# Mutating a minibinder against a Flavobacteriales four-helix bundle protein

A helical surface that mixes nonpolar and charged side chains poses a chemical problem: a binder must shield the greasy groups from water without stranding the charges beside them. The target here, a four-helix bundle protein from a Flavobacteriales bacterium, presents such a surface, and a 66-residue minibinder lies against it with two helices. All structures and outcomes described here are computed, and none has been measured.

Target sequence, possibly one domain of the protein: MPLHFDNVRKAVHAMLNDVVEQGFKHSLEFPNDSESAHKIIENANTSLTDIINFARKDNLMHNADVKQEAFRHTIKQAEKTSLKLLSEIQQMRRHQIMTKHKLKKSDLVTK

Starting binder: MRREYKFTPRQREEREEILAALKRIREGLKAGEPPESVFESVDRYSSKAANLLGEIARERAAEDAA

A model of the two together, with the target as the first chain:
Amino acid sequence: MPLHFDNVRKAVHAMLNDVVEQGFKHSLEFPNDSESAHKIIENANTSLTDIINFARKDNLMHNADVKQEAFRHTIKQAEKTSLKLLSEIQQMRRHQIMTKHKLKKSDLVTK
Amino acid sequence: MRREYKFTPRQREEREEILAALKRIREGLKAGEPPESVFESVDRYSSKAANLLGEIARERAAEDAA
Repeated sequence: MPLHFDNVRKAVHAMLNDVVEQGFKHSLEFPNDSESAHKIIENANTSLTDIINFARKDNLMHNADVKQEAFRHTIKQAEKTSLKLLSEIQQMRRHQIMTKHKLKKSDLVTK
Repeated sequence: MRREYKFTPRQREEREEILAALKRIREGLKAGEPPESVFESVDRYSSKAANLLGEIARERAAEDAA
């Protein structure tokens, strides 16, 4: 099935929105870890926006077969980037849950 | 032990706006809404999210230095 530039833009924007939403939700659940979430969202903004801009340049190609392969590669790159960032968010979440559990177990509450 | 960050009323309102917008964008993309306005909304709210979290991170850093 042939890919058009708008299909690439839509796919990459969806991936960006997913990473931003998950990173933002992390900062709401764990406000003290907002710096980590900020770094993830900045990485997503930079990396995925750069990918869209490269695809915009690829869209100027005259050879349809070369352009199609470039678009497929671009979507794969964006998928790899977004999945890596989503995985990092899940790792951050697991760490925060473990840290919160240890603080509760240590009985830091005073009378 | 580090006390939990307290959001100001403006920050709370902005975070609710951002969260609602990100959810609405996700649902719009699934429903096949016209892509140009959706693309603009993604760019807008991803930037708003980054700016708010950057503000919070700077305020946390200032508290730690005090």

Each round mutates the binder and compares the variant with the running best, initially the starting design.

## Round 1: I25H

With I25H, predicted affinity falls sharply. The binder's I25, on its first helix, rests against target N17, whereas the histidine variant cannot be placed reliably on the target. A flat, polar ring may fit poorly in space that suits a branched hydrocarbon.

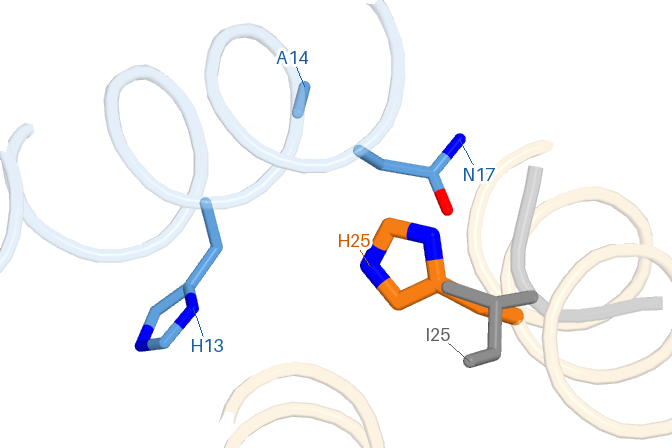
I25H beside target H13, A14 and N17, with the old side chain in gray, the new one in orange and target residues in blue. Only one of the repeated predictions is pictured each time, with dashes for its possible hydrogen bonds; only those that persist from model to model count as bonds in the text.

## Round 2: R15L and A49L

R15L and A49L together are strongly disfavored by the calculation. Binder R15 on the first helix and A49 on the second both touch target F24, and R15 also reaches target L28. No dependable binding geometry emerges for the variant. Leucine could crowd the space that alanine occupies, but neither mutation is tested alone.

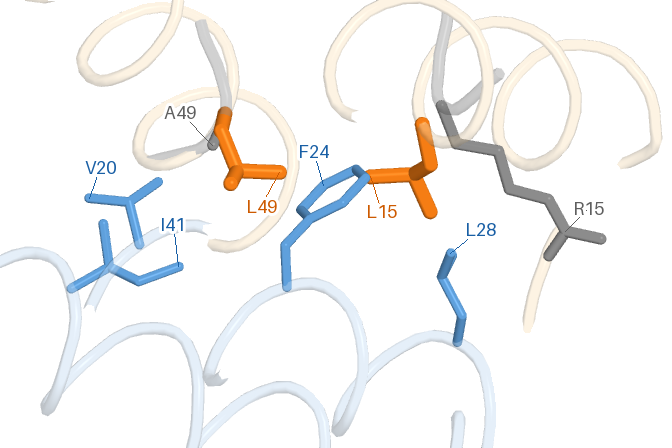
R15L and A49L, laid onto the earlier design's pose, near target V20, F24, L28 and I41.

## Round 3: L53Y

The modelled interface deteriorates severely with L53Y. Binder L53, on the second helix, nestles among target F24, S27, A37 and H38. The variant has no well-defined placement, plausibly because so enclosed a site cannot take a longer, rigid ring and its hydroxyl.

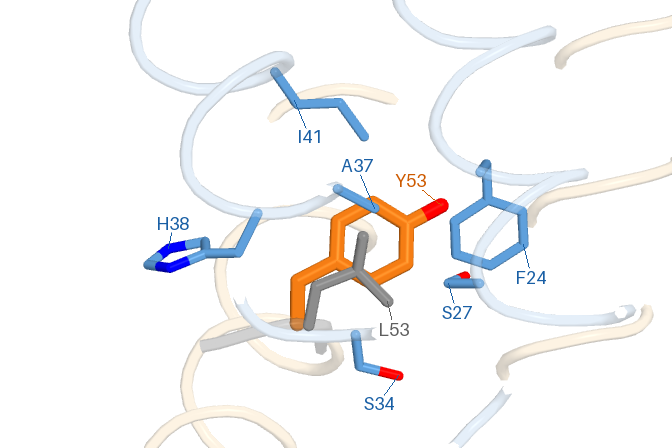
L53Y, laid onto the earlier design's pose, among target F24, S27, A37 and H38.

## Round 4: S46E and A49G

Combining S46E with A49G brings a large decrease in predicted affinity. Binder S46 touches target V20 and hydrogen-bonds to target N45, while binder A49 meets target F24. The variant's position is left uncertain. Glutamate may bury a charge, and glycine removes a methyl group and tends to loosen helices, so either could be responsible.

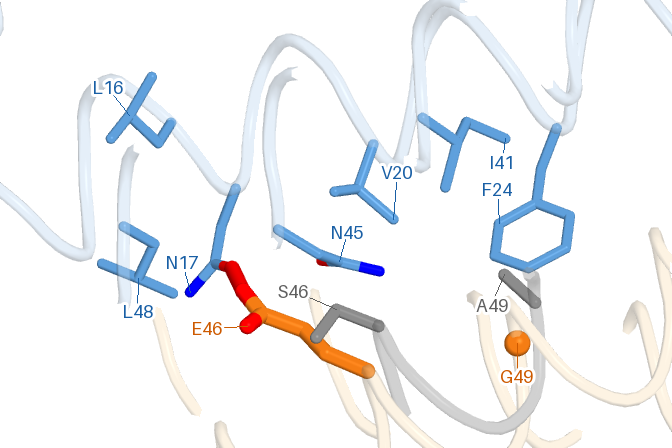
S46E and A49G near target V20, F24, I41 and N45.

## Round 5: L19F

L19F makes predicted affinity fall steeply. Binder L19, on the first helix, lies against target F24 and K25. Phenylalanine might seem a natural partner for an aromatic neighbor, yet the model finds no convincing complex, leaving no contacts to explain the loss.

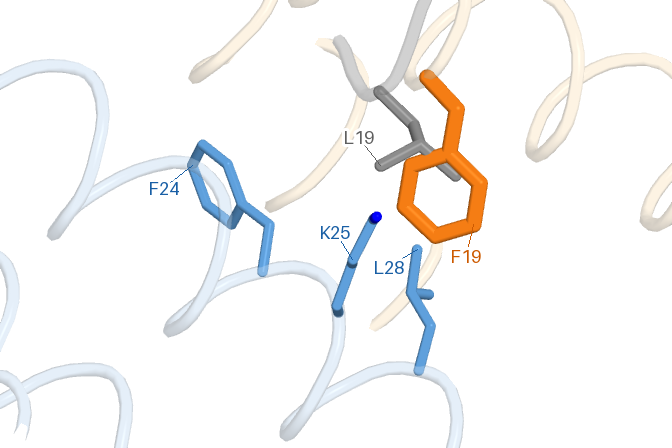
L19F beside target F24, K25 and L28.

## Round 6: L19G

Predicted affinity is essentially unchanged by L19G, and the starting design remains the running best. Glycine gives up the contact with target K25 and only grazes target F24. The leucine therefore seems to contribute little on balance.

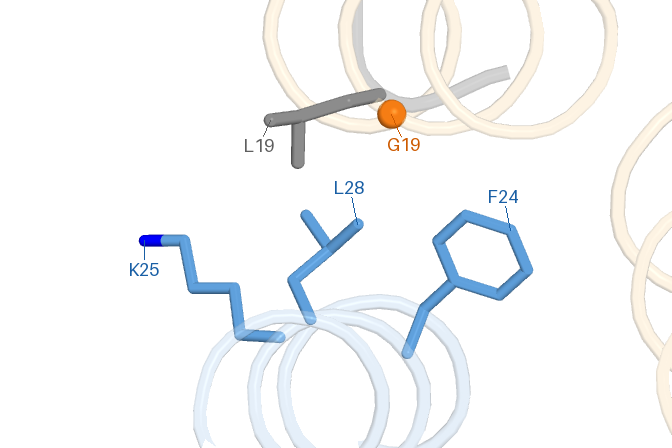
L19G beside target F24, K25 and L28.

## Round 7: F39R

The calculation heavily disfavors F39R. Binder F39, on the second helix, lies across target R9, K10 and H13, where a ring can cover the hydrocarbon portions of basic side chains. The arginine variant lacks a trustworthy pose, probably because it replaces that ring with a positive charge amid other positive charges.

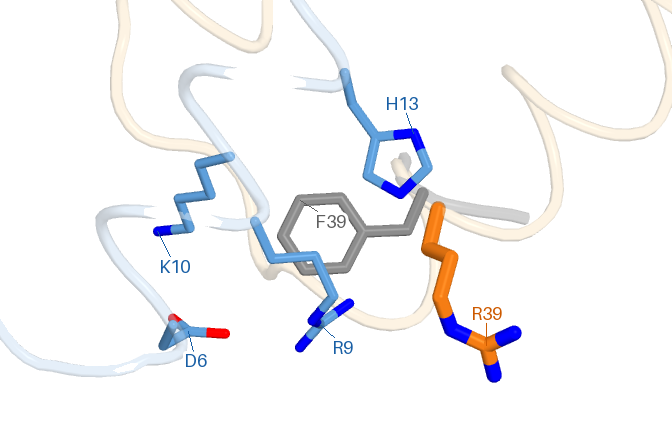
F39R facing target D6, R9, K10 and H13.

## Round 8: L29D

Predicted affinity decreases with L29D. Binder L29, late in the first helix, touches target K10 and A14. Aspartate keeps the lysine contact and adds a salt bridge to it, but leaves the alanine, while binder V42 loses touch with target N17. The ion pair apparently does not repay the lost nonpolar packing.

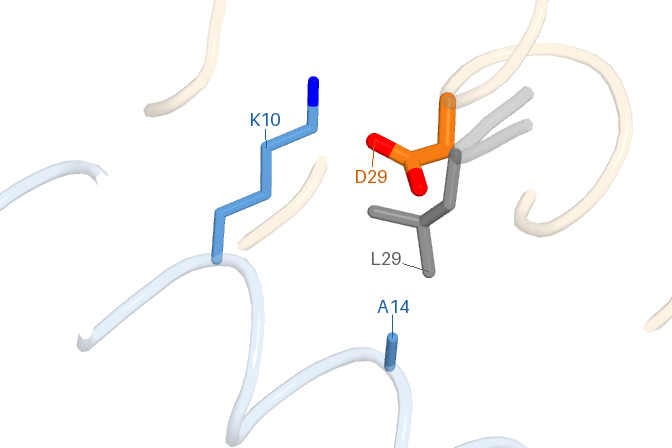
L29D beside target K10 and A14.

## Round 9: L19Y

With L19Y, predicted affinity rises, and the variant becomes the running best. Tyrosine retains the contacts with target F24 and K25 and extends to target L28. An approach between like charges, binder R26 and target K25, also disappears. Both changes could help, but ring size alone cannot be the reason, since phenylalanine fares so badly. The contacts do not reveal why the hydroxyl matters.

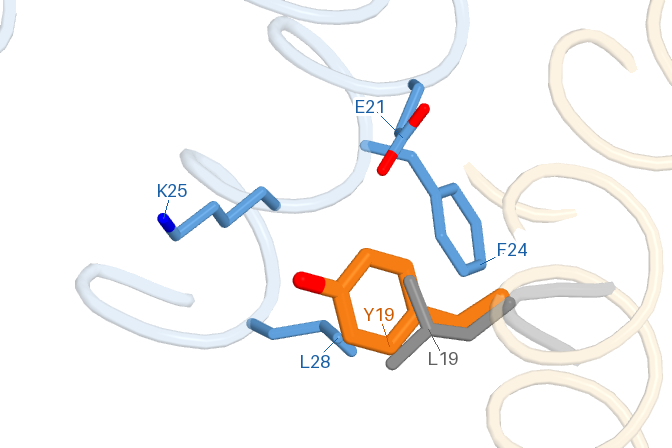
L19Y beside target E21, F24, K25 and L28.

## Round 10: R15Q

R15Q leaves the modelled interface about as good as before and is not carried forward. Glutamine touches target F24 and L28 just as arginine does, suggesting that the side chain's hydrocarbon stem matters more than its charge.

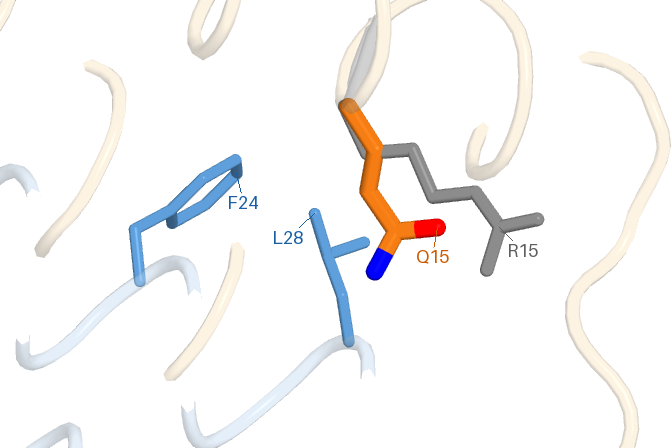
R15Q against target F24 and L28.

## Round 11: A50M

The modelled interface deteriorates under A50M. Binder A50, on the second helix, forms a backbone hydrogen bond with target H38. Methionine loses this and leans on target E42, while binder S46 loses its hold on target V20 and N45. The longer side chain seems to push this stretch of helix out of place.

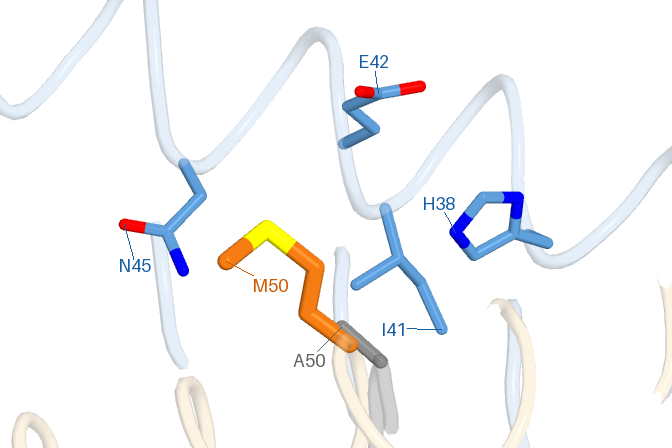
A50M near target H38, I41, E42 and N45.

## Round 12: Y19D

Y19D causes a steep fall in predicted affinity. The binder's tyrosine spans target F24, K25 and L28, but the aspartate variant cannot be docked with any certainty. Because glycine is tolerated here, lost packing is an insufficient explanation. A carboxylate near target F24 and the acidic E21 may itself be costly.

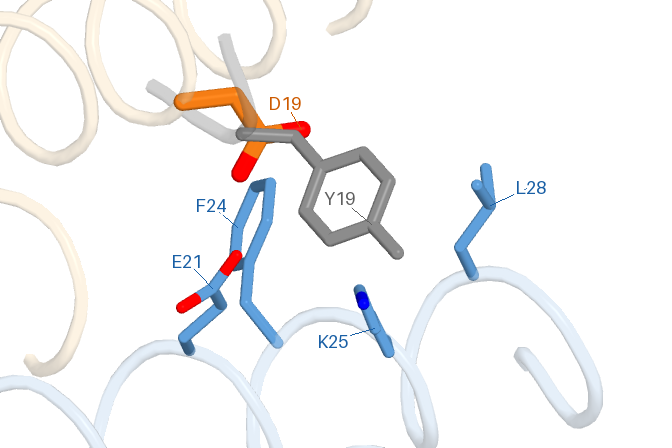
Y19D beside target E21, F24, K25 and L28.

## Round 13: F39Y

F39Y is favored by the calculation and joins L19Y in the running best. The ring still covers target R9, K10 and H13, but its surroundings shift. Binder L29 moves from target K10 to H13, and in the binder's connecting loop A31 gains a backbone hydrogen bond to that lysine while P34 settles against it. Binder V42 loses target N17, and binder D43 its hydrogen bond to target H13. The gain may come from engaging the loop, as no hydrogen bond from the new hydroxyl is evident.

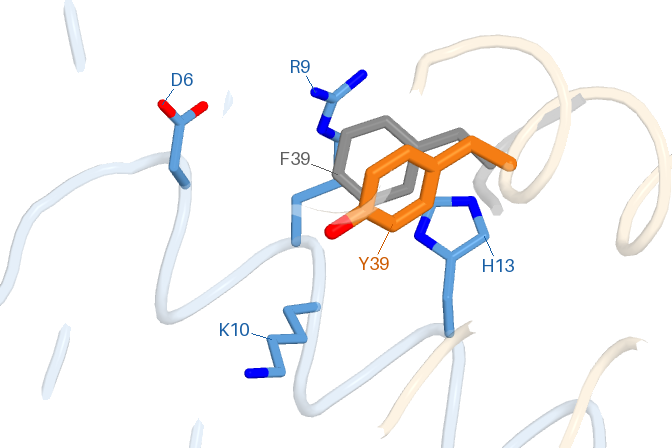
F39Y facing target D6, R9, K10 and H13.

## Round 14: Y19S and E36K

Y19S with E36K produces no appreciable change in predicted affinity, so the running best stands. Serine only brushes target F24 and L28, which tyrosine covers, and lysine forfeits the salt bridge from binder E36 to target R9 without finding a stable partner. Binder L53 gains target I41, while contacts from binder L22, V42 and A50 lapse. Neither original side chain appears indispensable, although opposing effects could cancel.

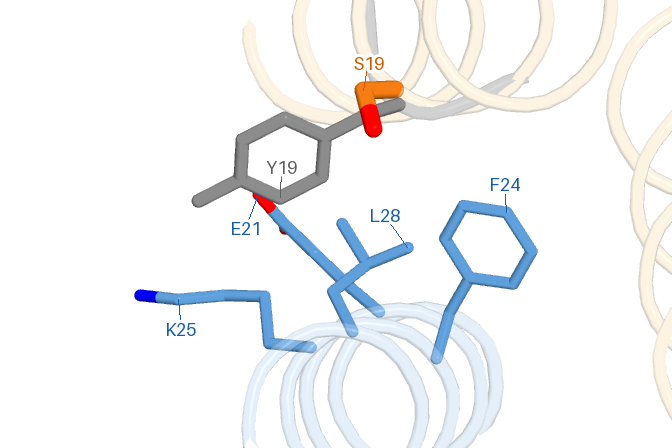
Y19S beside target E21, F24, K25 and L28.

## Round 15: L22H

Predicted affinity decreases greatly with L22H. Binder L22, midway along the first helix, contacts target V20, E21 and F24 and makes a backbone hydrogen bond with target N17. Histidine keeps that bond and the valine contact but loses the glutamate and phenylalanine, and binder A50 parts from target E42. A polar ring seems a poor substitute for leucine on this largely nonpolar patch.

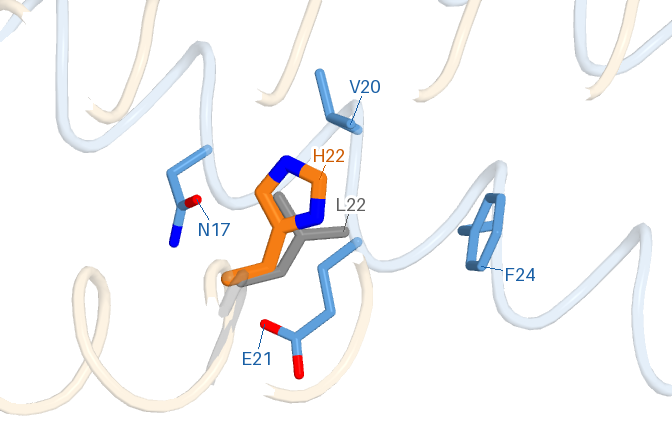
L22H among target N17, V20, E21 and F24.

## Round 16: R3N and Y39E

The pairing of R3N and Y39E makes the modelled interface deteriorate markedly. In the binder's N-terminal loop, asparagine turns a glancing contact with target N32 into a backbone hydrogen bond. Glutamate forms a salt bridge with target R9 and still touches H13, but releases K10. The contacts that binder L29, A31 and P34 gained with F39Y also vanish. This points toward the missing ring, although the two mutations are not separated.

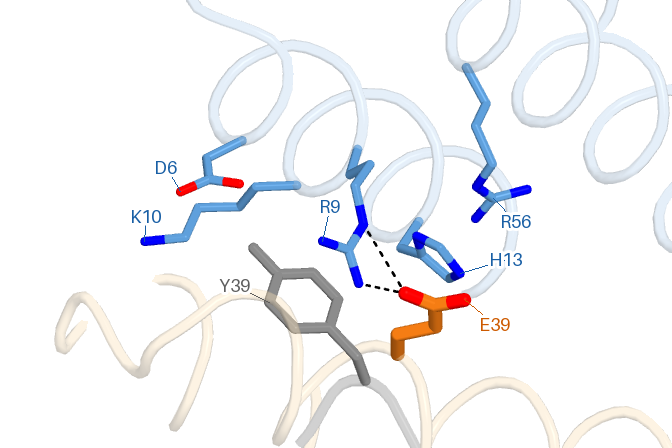
Y39E facing target D6, R9, K10 and H13.

## Round 17: R15Q and R60M

Predicted affinity increases with R15Q and R60M, and both enter the running best. Glutamine again preserves the contacts with target F24 and L28. Late in the second helix, methionine replaces arginine's hydrogen bond to target N32 with simple packing. Shedding positive charge may suit a target with many basic residues. R15Q alone is neutral in an earlier background, which hints at a role for R60M, but the gain is established only for the pair.

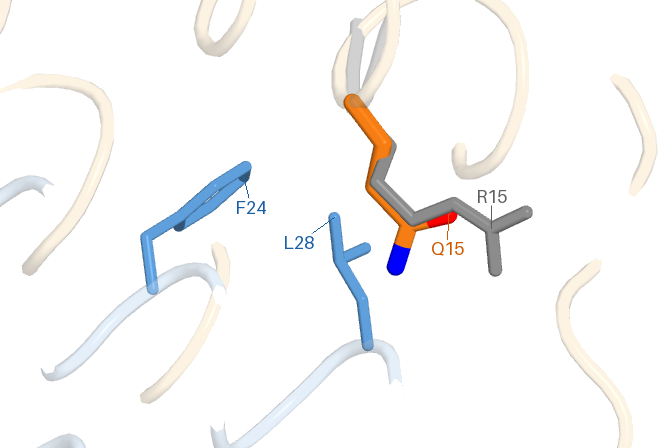
R15Q against target F24 and L28.

## Round 18: R2H and L22H

R2H together with L22H is strongly disfavored by the calculation. Binder R2 has only a marginal contact with target N32, whereas binder L22 engages target N17, V20, E21 and F24. The variant adopts no reliable pose. L22H is the likelier cause, given its large cost alone, and the effect of R2H is unknown.

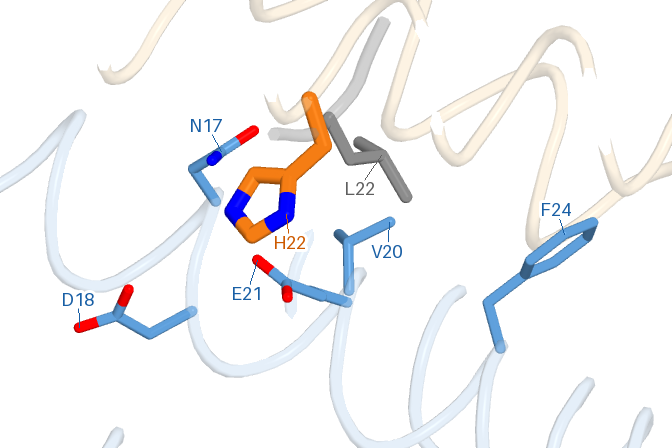
L22H, laid onto the earlier design's pose, near target N17, V20, E21 and F24.

## The final design

The best design overall comes from round 17 and carries R15Q, L19Y, F39Y and R60M. Its interface is modelled with confidence, and its predicted affinity is far higher than that of the starting design.

Final binder: MRREYKFTPRQREEQEEIYAALKRIREGLKAGEPPESVYESVDRYSSKAANLLGEIAREMAAEDAA

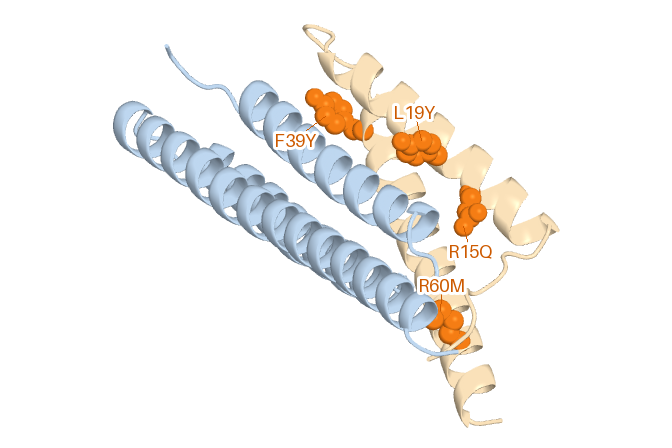
The whole final complex, with the target in pale blue, the binder in pale orange and the side chains that differ from the start as orange spheres.

## What the predictions favor at this site

The modelled interface centers on target F24, surrounded by binder Q15, I18, Y19, L22, A49, L52 and L53. The predictions favor aliphatic side chains in the core and along the first helix: leucine at binder positions 22, 29 and 53, and isoleucine at 25. Histidine at 22 or 25, tyrosine at 53 and aspartate at 29 are all disfavored. Where the second helix runs close to the target, they favor keeping the small binder residues S46, A49 and A50, although only position 50 is tested alone.

Against the basic patch of target R9, K10 and H13, the calculation prefers an aromatic ring at binder position 39, with tyrosine ahead of phenylalanine. Charge is best avoided there, and neither variant that adds a salt bridge to this patch improves predicted affinity.

The margins appear more permissive. Binder position 19 does best with tyrosine and tolerates glycine, and apparently serine, but phenylalanine and aspartate are strongly disfavored. At binder positions 15 and 60, the predictions favor uncharged glutamine and methionine, taken together, over the original arginines.